Substitutions in a nanobody directed at a Rhodocyclales single-stranded DNA-binding protein

The starting design was a 116-residue nanobody set against strands and an adjoining proline-rich loop of its target, a single-stranded DNA-binding protein from Rhodocyclales. All structures and binding outcomes described here were computed, and none was measured.

Target sequence: MSAVQPIPSQSPQTTIKPGQVLVVGRCVSAKRQGQLYVHLIVMPAPDPYSSPATVEVLAKTRQADSEQDVRLLCRLGGYRRSYKSVDRETGEVRNVQTADNKLFLLED

Starting nanobody: EVQLVESGGGLVQAGGSLRLSCAASGSISRALAMGWYRQAPGKQRVVVASIIVSSYTIYSNSVKGRFTISRDNAKNTVYLQMNSLKPEDTAVYYCWLGDEYNNGYWGQGTQVTVSS

Structure prediction before any mutation:
């Protein structure tokens, strides 16, 4: 086993532009789907008052194996969806709007 | 289930240094988040520093450049090196840990008092 690695005094700050998300966490899995790799990343809460998240990050190349830590700068993309919902009591039909969000690794 | 015990607090003059330690009762290698919070008298507990997964560190603006968080997985210990201490750093310092299931654990706290 390797010796204790130096821990940096402070991680470099990443400038986040509108529509970008910095994903810091641990990779659960990485699987090829079509032309992309889909990475399932657990983003732990950075403090006891924040909510944790698990997200998918799409990339052209494999970024990590299971159990590896990652730091990935992504853009938030995706598309708007709508579907019809029917009130079971009244029969009213409503058009429900929603979003199908995706995180794409920013190109080098 | 995970117990955290802080140590290293005490009385120090302004400009001085202290190193806080947080010993965990179990392995911290799989902990996904760890950090230090502090609570001054009459104030709410606020973040000082966090380490996310193996090495991503975050600091509050008031301590950047003066404090350093680190971890030693072999010793199951998280450290806070506190340099250039100021009277406003006076507080009870608490260690916390988030496991892989996002359960949070707190230590009992250690008092740091910085005299002018």
């Amino acid at each position: 086993m390797s010796a204790v690695q130096p821990i940096p005094s402070q991680s470099p700050q990443t400038t986040i532009k509108p529509g970008q998300v910095l994903v810091v966490g641990r990779c659960v899995s990485a699987k090829r789907q079509g032309q992309l790799y889909v990475h399932l990343i657990v983003m732990p809460a950075p403090d006891p008052y924040s909510s944790p998240a698990t997200v998918e990050v799409l990339a052209k190349t494999r970024q990590a194996d299971s159990e590896q830590d990652v730091r990935l700068l992504c853009r938030l993309g995706g598309y708007r969806r709508s579907y019809k919902s029917v009130d079971r009591e009244t029969g009213e039909v409503r058009n429900v709007q929603t979003a199908d969000n995706k995180l794409f690794l920013l190109e080098d | 289930e995970v117990q955290l015990v802080e140590s290293g607090g005490g009385l120090v003059q302004a400009g001085g240094s202290l190193r806080l330690s947080c010993a965990a009762s179990g392995s911290i290698s799989r902990a996904l988040a760890m950090g230090w919070y502090r609570q001054a008298p009459g104030k709410q507990r606020v973040v000082v520093a966090s380490i996310i997964v193996s090495s991503y560190t975050i600091y509050s603006n008031s301590v950047k450049g003066r404090f350093t968080i680190s971890r030693d997985n072999a010793k199951n210990t998280v450290y806070l090196q506190m340099n250039s201490l100021k009277p406003e750093d006076t507080a009870v310092y608490y260690c916390w840990l988030g496991d892989e299931y996002n359960n949070g654990y707190w230590g009992q706290g250690t008092q740091v008092t910085v005299s002018s």

Residues were numbered sequentially along each chain, without an antibody numbering scheme. Of the nanobody's three binding loops, CDR1 reached target Arg26, Pro44 and Glu67, while CDR2 lay across target Val24, Asp69 and Arg71 and approached Ser11. CDR3 and nearby framework residues met the target loop around Pro48. Each step altered the best design so far, termed the parent, and was compared with it.

The first step, Ser54Leu/Tyr56Glu, changed two CDR2 residues. Ser54 had hydrogen-bonded to target Asp69, and Tyr56 had rested on target Leu22, Val24 and Arg71. The variant was predicted to bind far better and became the parent. In a shifted pose, Leu54 lay against target Asp69, Val70 and Arg71, while Glu56 formed a salt bridge with Arg71. Added nonpolar contact and a complementary charge may both have helped, though their effects were not separated.

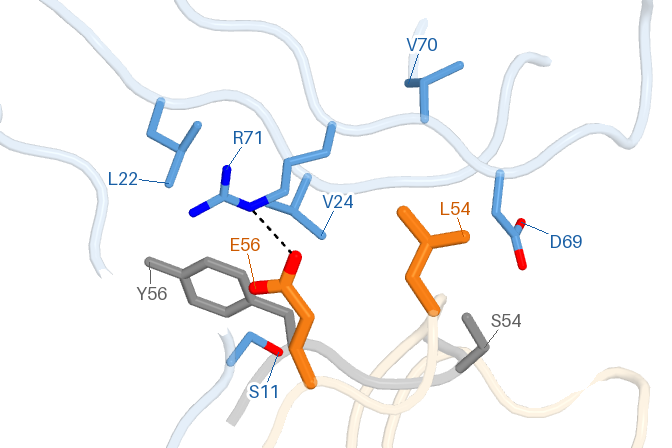
Tyr56Glu/Ser54Leu near target Val24, Asp69 and Arg71, with old side chains in gray, new ones in orange and target residues in blue. Here and below, any dashes link polar atoms that lie close in one sampled model; only those that persist from model to model count as bonds in the text.

Thr57Ile/Ile58Leu in CDR2 was combined with Asp99Gln in CDR3. Thr57 had only grazed target Ser9 to Ser11, Asp99 had brushed target Pro52, and Ile58 had no stable partner. This design ranked worse and was dropped. The new side chains made little contact, and a shift in pose cost the binder both Glu56's packing on target Val24 and Asn102's hydrogen bond to target Ser51. The harm was probably indirect.

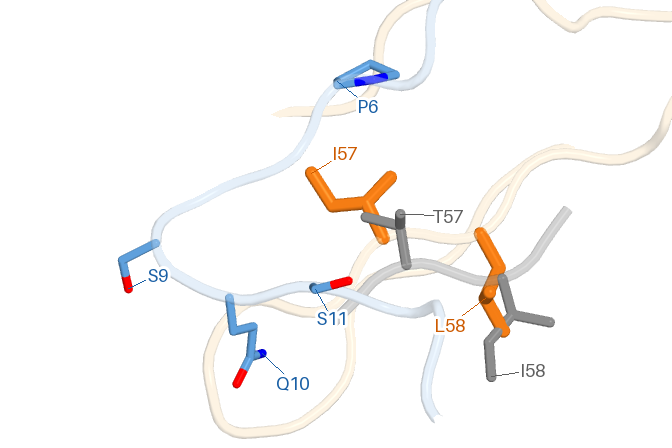
Thr57Ile/Ile58Leu beside target Pro6, Ser9, Gln10 and Ser11.

Ala33Ser/Ile52Phe/Ser55Asp spanned CDR1 and CDR2. Ala33 had lightly touched target Pro44, Ile52 had packed against target Val24 and Pro44, and Ser55 had no lasting contact. Binding was predicted to improve, and all three substitutions were carried forward. The pose moved, Ser33 hydrogen-bonded to the backbone of target Ala45, and Phe52 covered target Pro44 and Pro46, while Asp55 remained unengaged. Aromatic rings pack well against proline, so the loop plausibly suited a ring with a small hydrogen-bonding neighbor.

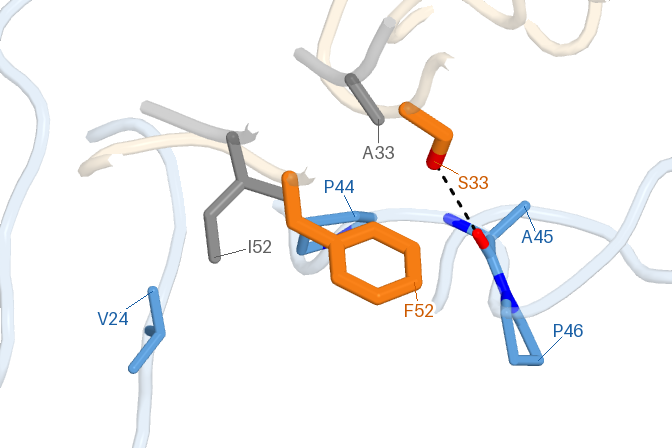
Ile52Phe/Ala33Ser with target Val24, Pro44, Ala45 and Pro46.

In Leu54Phe/Trp96Tyr, the residues replaced were the leucine on target Asp69 to Arg71 and the CDR3 tryptophan on target Asp47 and Pro48. By the model, the variant was far less likely to bind, and the parent stood. Phe54 no longer reached target Val70, and the smaller Tyr96 kept only Pro48. The binder's Ser33 bond and Phe52's contact with target Pro46 also disappeared, suggesting a loosened hold on the loop that a new salt bridge from Glu100 to target Arg26 did not offset.

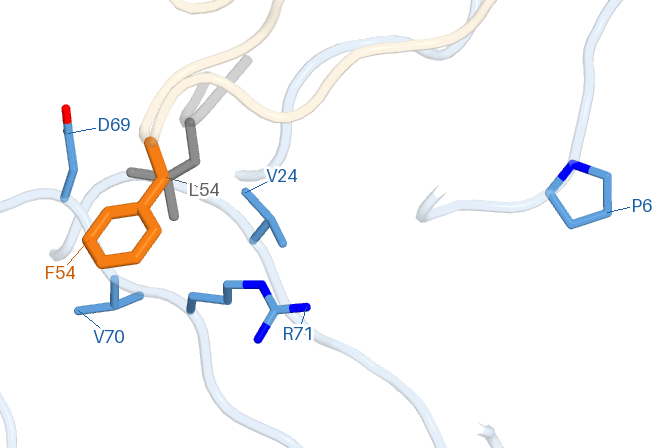
Leu54Phe near target Val24, Asp69, Val70 and Arg71.

Phe52Leu/Leu54Lys exchanged the ring on target Pro44 and Pro46 and the leucine on target Asp69 to Arg71. Weaker binding was predicted, so neither was kept. Leu52 reached only Pro44, and the binder's Ser33 bond was lost. Lys54 preserved the leucine's contacts but formed no salt bridge with Asp69, and its positive charge may have been unwelcome beside Arg71.

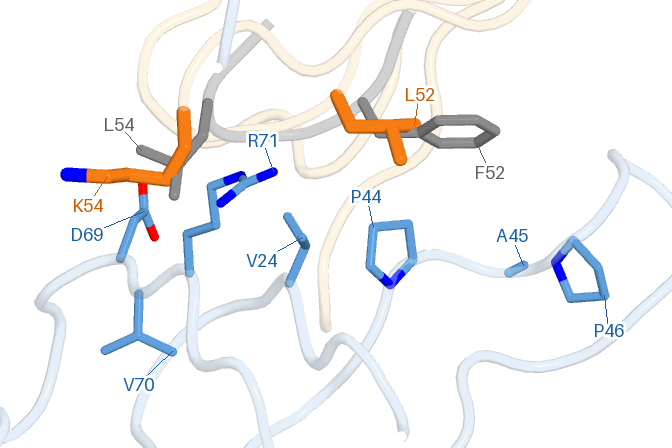
Leu54Lys/Phe52Leu with target Pro44 to Pro46 and Asp69 to Arg71.

Arg30Ile/Leu32Ile/Trp96Phe altered CDR1 and CDR3 together. Arg30 had made a backbone hydrogen bond to target Arg26, whose like charge lay close, and a salt bridge to target Glu67. Leu32 had packed on target Arg26, Val42 and Pro44, and Trp96 on target Asp47 and Pro48. The design ranked far worse and was discarded. The model could not place it reliably, perhaps because a charge pair and two packing sites had been disturbed at once.

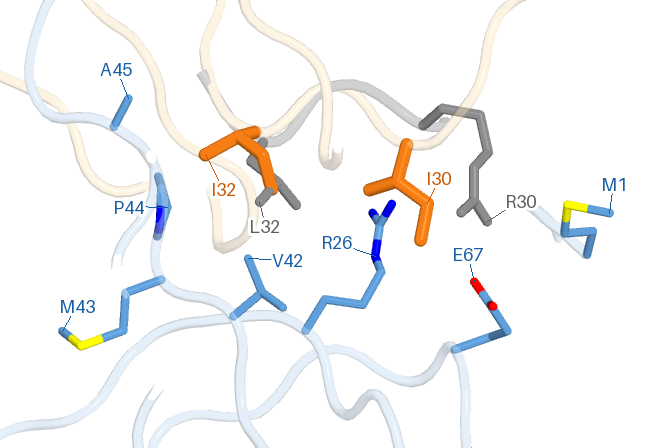
Leu32Ile/Arg30Ile, with the variant laid onto the parent's pose, near target Arg26, Val42, Pro44 and Glu67.

Arg30Ile/Phe52Asn again replaced the arginine paired with target Glu67, this time along with the ring over target Pro44 and Pro46. The model judged binding much less likely, leaving the parent unchanged. No dependable pose emerged. Isoleucine cannot form a salt bridge and asparagine offers proline little nonpolar surface, so either could have contributed.

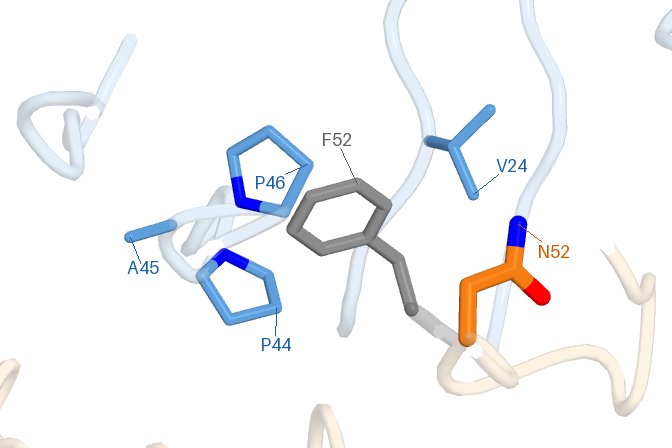
Phe52Asn beside target Val24, Pro44, Ala45 and Pro46.

Phe52Ile/Leu54Ser/Glu56Tyr restored three starting residues in CDR2, replacing side chains that had engaged the target's prolines, its Asp69 to Arg71 segment, and its Val24 and Arg71, respectively. Predicted binding was far worse, and the reversions were rejected. In the altered pose, the binder's Ser54 and Thr57 formed hydrogen bonds and Tyr56 packed broadly, but the Arg71 salt bridge, the Pro46 contact and the Ser33 bond were gone. Those interactions apparently outweighed the ones regained.

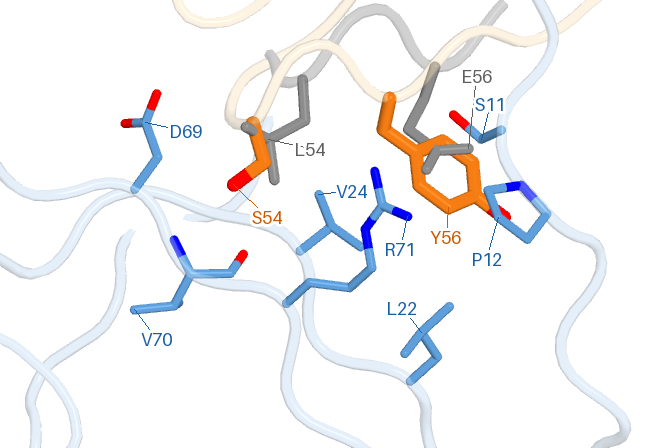
Glu56Tyr/Leu54Ser with target Ser11, Leu22, Val24, Asp69 and Arg71.

The next step was Phe52Val/Leu54Tyr/Asp55Gln. Phe52 had covered target Pro44 and Pro46, Leu54 had lain along target Asp69 to Arg71, and Asp55 had no steady partner. The variant ranked far below the parent and was set aside. Tyr54 retained the leucine's partners and Gln55 found none, but Val52 touched only Pro44, and the binder's Ser33 bond vanished as the pose shifted. Valine was probably too short to span both prolines.

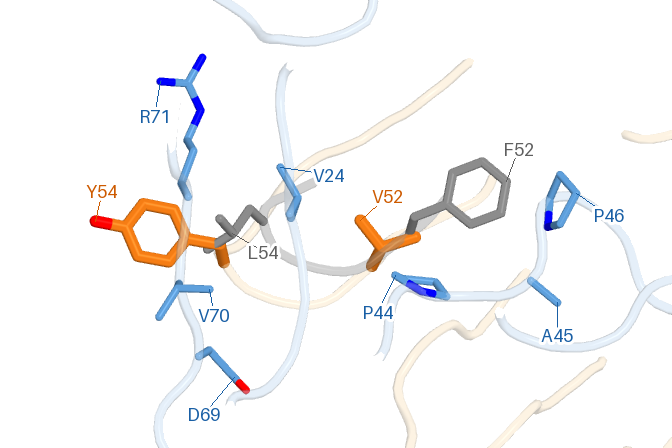
Leu54Tyr/Phe52Val near target Pro44 to Pro46 and Asp69 to Arg71.

Leu32Met/Phe52Trp/Glu56Trp replaced residues that had contacted target Arg26, Val42 and Pro44, the Pro44 and Pro46 pair, and Val24 and Arg71, respectively. It was predicted to bind more weakly and was not adopted. Met32 added target Gly25 and Trp56 spread over target Ser11, Leu22, Val24 and Arg71, yet Trp52 touched Val24 and Pro44 without Pro46. The Arg71 salt bridge and hydrogen bonds from binder Ser29 and Ser33 were lost. Extra bulk seemed a poor exchange for these specific interactions.

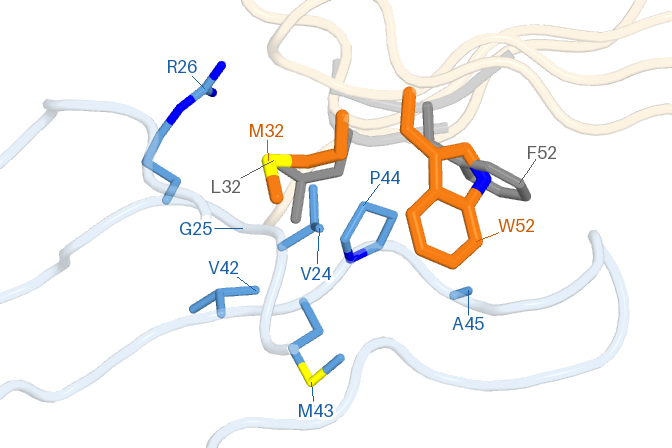
Leu32Met/Phe52Trp with target Val24, Gly25, Arg26, Val42 and Pro44.

Phe52Leu/Leu54Gln/Glu100Asp changed the CDR2 residues on the target's prolines and Asp69 to Arg71 segment, plus a CDR3 glutamate lying near the like charge of target Glu67. The model predicted much weaker binding, and the parent remained. In a shifted pose, Gln54 hydrogen-bonded to the backbone of target Asp69, and Asp100 paired with target Arg26 while staying close to Glu67. Leu52 again missed Pro46 and the Ser33 bond broke, losses that the new polar contacts apparently could not repay.

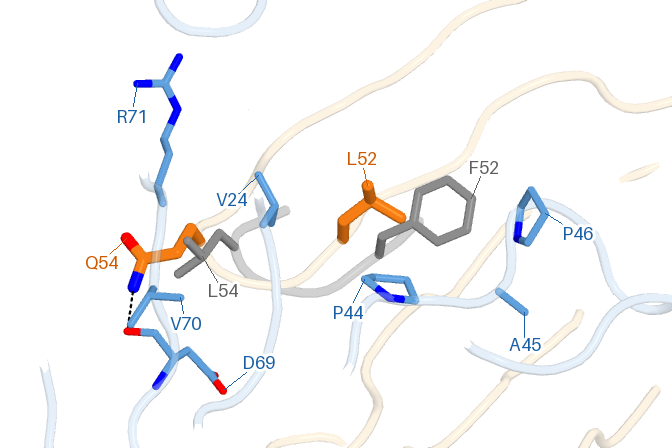
Leu54Gln/Phe52Leu beside target Pro44 to Pro46 and Asp69 to Arg71.

Phe52Ile/Asn102Phe took the ring from target Pro44 and Pro46 and put one in CDR3, where Asn102 had hydrogen-bonded to target Ser51 and packed on Ser51 and Pro52. The pair ranked worse and was not retained. Phe102 met target Val42 and Pro52, and Ile52 returned to target Val24 and Pro44. The pose moved and binder Ser29 and Ser33 lost their hydrogen bonds, a plausible source of the decline.

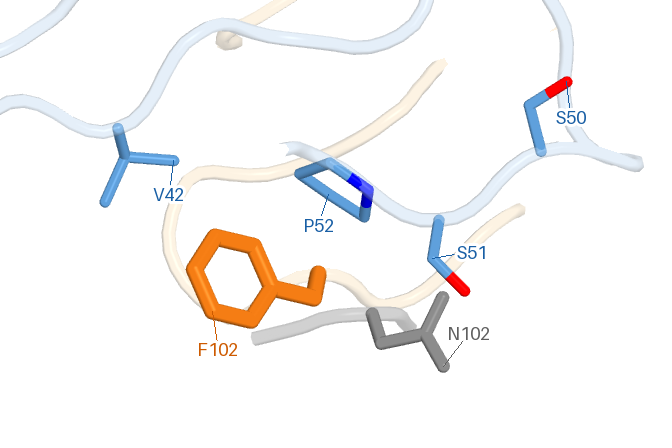
Asn102Phe with target Val42, Ser50, Ser51 and Pro52.

Ala31Leu/Phe52Met/Leu54Trp involved a CDR1 alanine that had skimmed target Arg26, together with the CDR2 residues on the target's prolines and Asp69 to Arg71. Binding became far less likely, by the model, and the variant was abandoned. Its placement was too uncertain for contacts to be read, although loss of the ring at 52 or crowding at 54 could have been responsible.

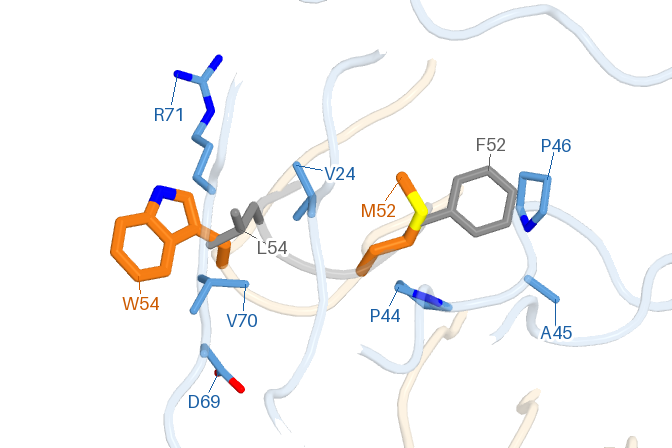
Leu54Trp/Phe52Met near target Pro44 to Pro46 and Asp69 to Arg71.

Arg30Asn/Glu100Trp/Asn102Ile replaced the arginine engaging target Arg26 and Glu67, the glutamate near Glu67, and the asparagine bonded to target Ser51. This design was predicted to bind far worse and went no further. Trp100 packed on target Arg26, Val28 and Val42 in a changed pose, but Asn30 hardly reached Arg26 and Ile102 had no stable contact. Leaving Glu67 without a positive partner may have been costly.

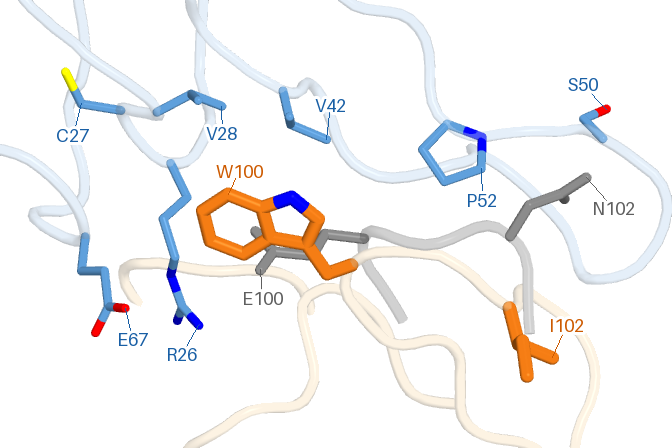
Glu100Trp/Asn102Ile with target Arg26, Val28, Val42, Pro52 and Glu67.

In Ala31Ser/Phe52Leu/Asn102Ala, the old residues had brushed target Arg26, covered target Pro44 and Pro46, and engaged target Ser51 and Pro52, respectively. The ranking fell, and the parent was kept. Ser31 remained marginal and Ala102 only packed on Ser51. The pose shifted and, as before with Leu52, the Pro46 contact and the Ser33 bond disappeared together, suggesting that the phenylalanine helped hold the serine in place.

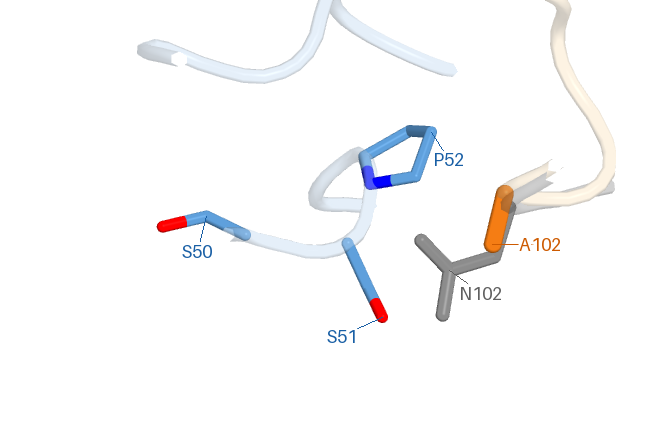
Asn102Ala beside target Ser50, Ser51 and Pro52.

Ser29Gly/Ala31Leu/Asn102Ile changed a CDR1 serine whose backbone had bonded to target Arg26, the alanine grazing that arginine, and the asparagine on target Ser51 and Pro52. Predicted binding weakened, and the substitutions were discarded. Gly29 and Leu31 made no steady contact, and Ile102 made only faint ones. The binder's Arg30 also traded its backbone bond to Arg26 for packing, possibly because glycine had loosened CDR1.

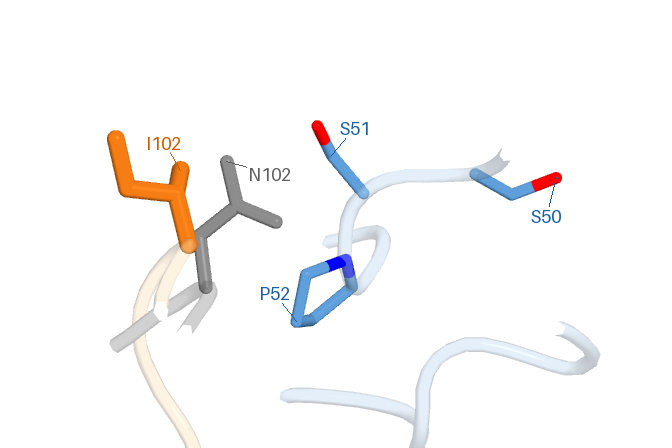
Asn102Ile near target Ser50, Ser51 and Pro52.

Glu100Arg/Asn102Gly/Gly104Ala lay wholly within CDR3. Glu100 had sat near the like-charged target Glu67, Asn102 had bonded to target Ser51, and Gly104 had no regular contact. The variant was predicted to bind more tightly and became the parent. Arg100 formed a salt bridge with Glu67 and packed on target Val42, Ala104 met target Pro48, and framework Trp106 gained target Tyr49, while Gly102 only grazed target Pro52. Turning repulsion into attraction was an appealing explanation, though the added packing could also have contributed.

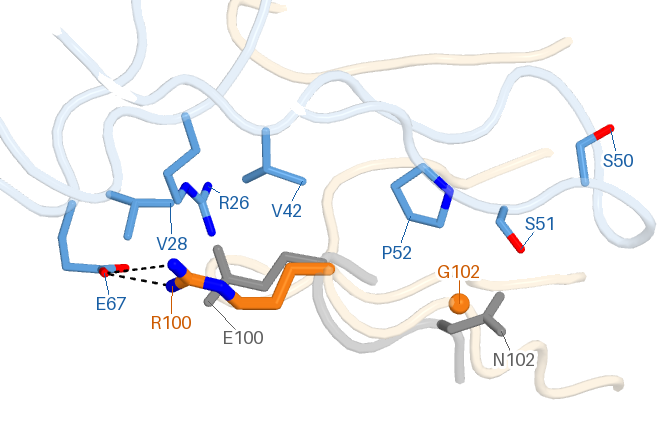
Glu100Arg/Asn102Gly with target Arg26, Val42, Ser51, Pro52 and Glu67.

Ser29Asn/Leu54Lys/Ile58Leu replaced the serine bonded to target Arg26, the leucine along target Asp69 to Arg71, and an isoleucine with no stable contact. It ranked far worse than the new parent and was rejected. The pose shifted, leaving Asn29 and Lys54 disengaged and Leu58 just brushing target Thr14 and Ile16. Binder Arg30 lost its backbone bond too, so both CDR1 and CDR2 appeared to have slipped.

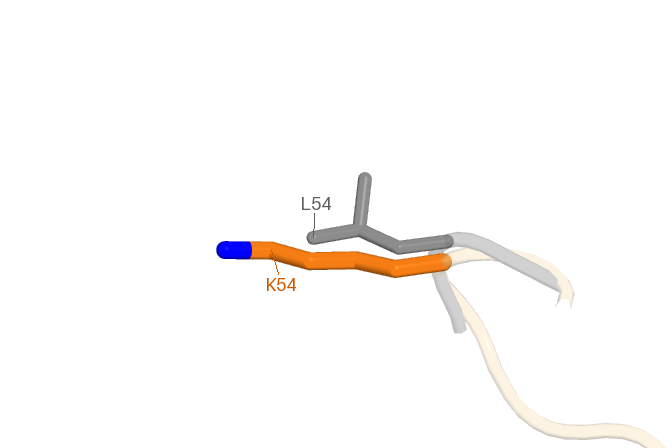
Leu54Lys, with the parent laid onto the new pose and no target residue close enough to be drawn.

Leu32Val/Ile58Leu/Trp96Ile altered the leucine on target Arg26, Val42 and Pro44, the unengaged isoleucine, and the tryptophan on target Asp47 and Pro48. The model found it far less likely to bind, and the parent was retained. No reliable pose was obtained. Smaller side chains at 32 and 96 may have left both packing sites underfilled.

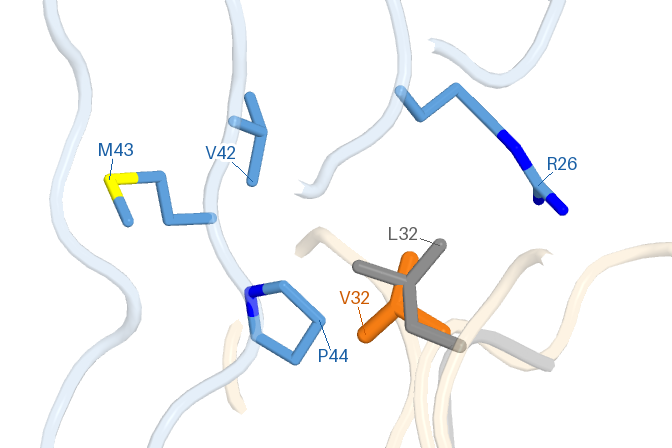
Leu32Val with target Arg26, Val42, Met43 and Pro44.

The best design overall therefore carried Ala33Ser/Ile52Phe/Ser54Leu/Ser55Asp/Tyr56Glu/Glu100Arg/Asn102Gly/Gly104Ala. It ranked far better than the starting nanobody, and its interface was predicted with confidence.

Final nanobody: EVQLVESGGGLVQAGGSLRLSCAASGSISRALSMGWYRQAPGKQRVVVASIFVLDETIYSNSVKGRFTISRDNAKNTVYLQMNSLKPEDTAVYYCWLGDRYGNAYWGQGTQVTVSS

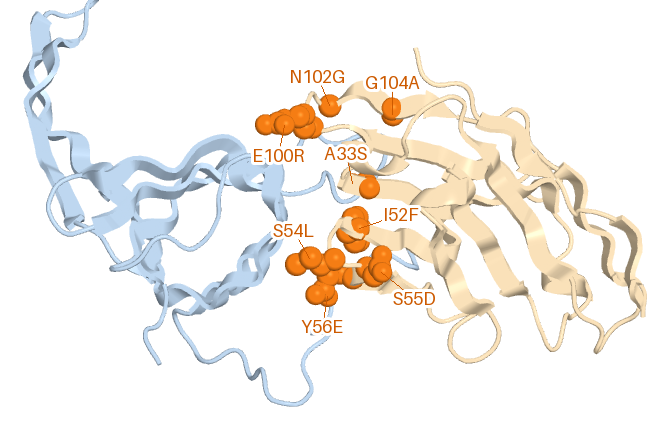
The whole final complex, with the target in pale blue, the binder in pale orange and side chains that differ from the start as orange spheres.

Because substitutions always came in groups, the preferences at single positions remained inferences. Against the target's proline-rich loop, the predictions favored phenylalanine at binder position 52 over Pro44 and Pro46, with serine at 33 bonded to the Ala45 backbone. They also favored binder Trp96, Tyr37, Ala104 and Trp106 gathered around target Pro48. On the target's strands, they favored aliphatic packing from binder Leu32, Val53 and Leu54, and backbone hydrogen bonds from binder Ser29 and Arg30 to target Arg26. The preferred charges were complementary, with glutamate at binder position 56 facing target Arg71 and arginine at 100 facing target Glu67.

The predictions disfavored every variant that replaced binder Phe52, Leu54, Leu32, Trp96 or Arg30, and larger side chains or additional polar contacts did not rescue them. What they pointed to was a binder that covered the target's prolines closely, paired its flanking charges, and avoided disturbing the backbone hydrogen bonds to Arg26 and Ala45.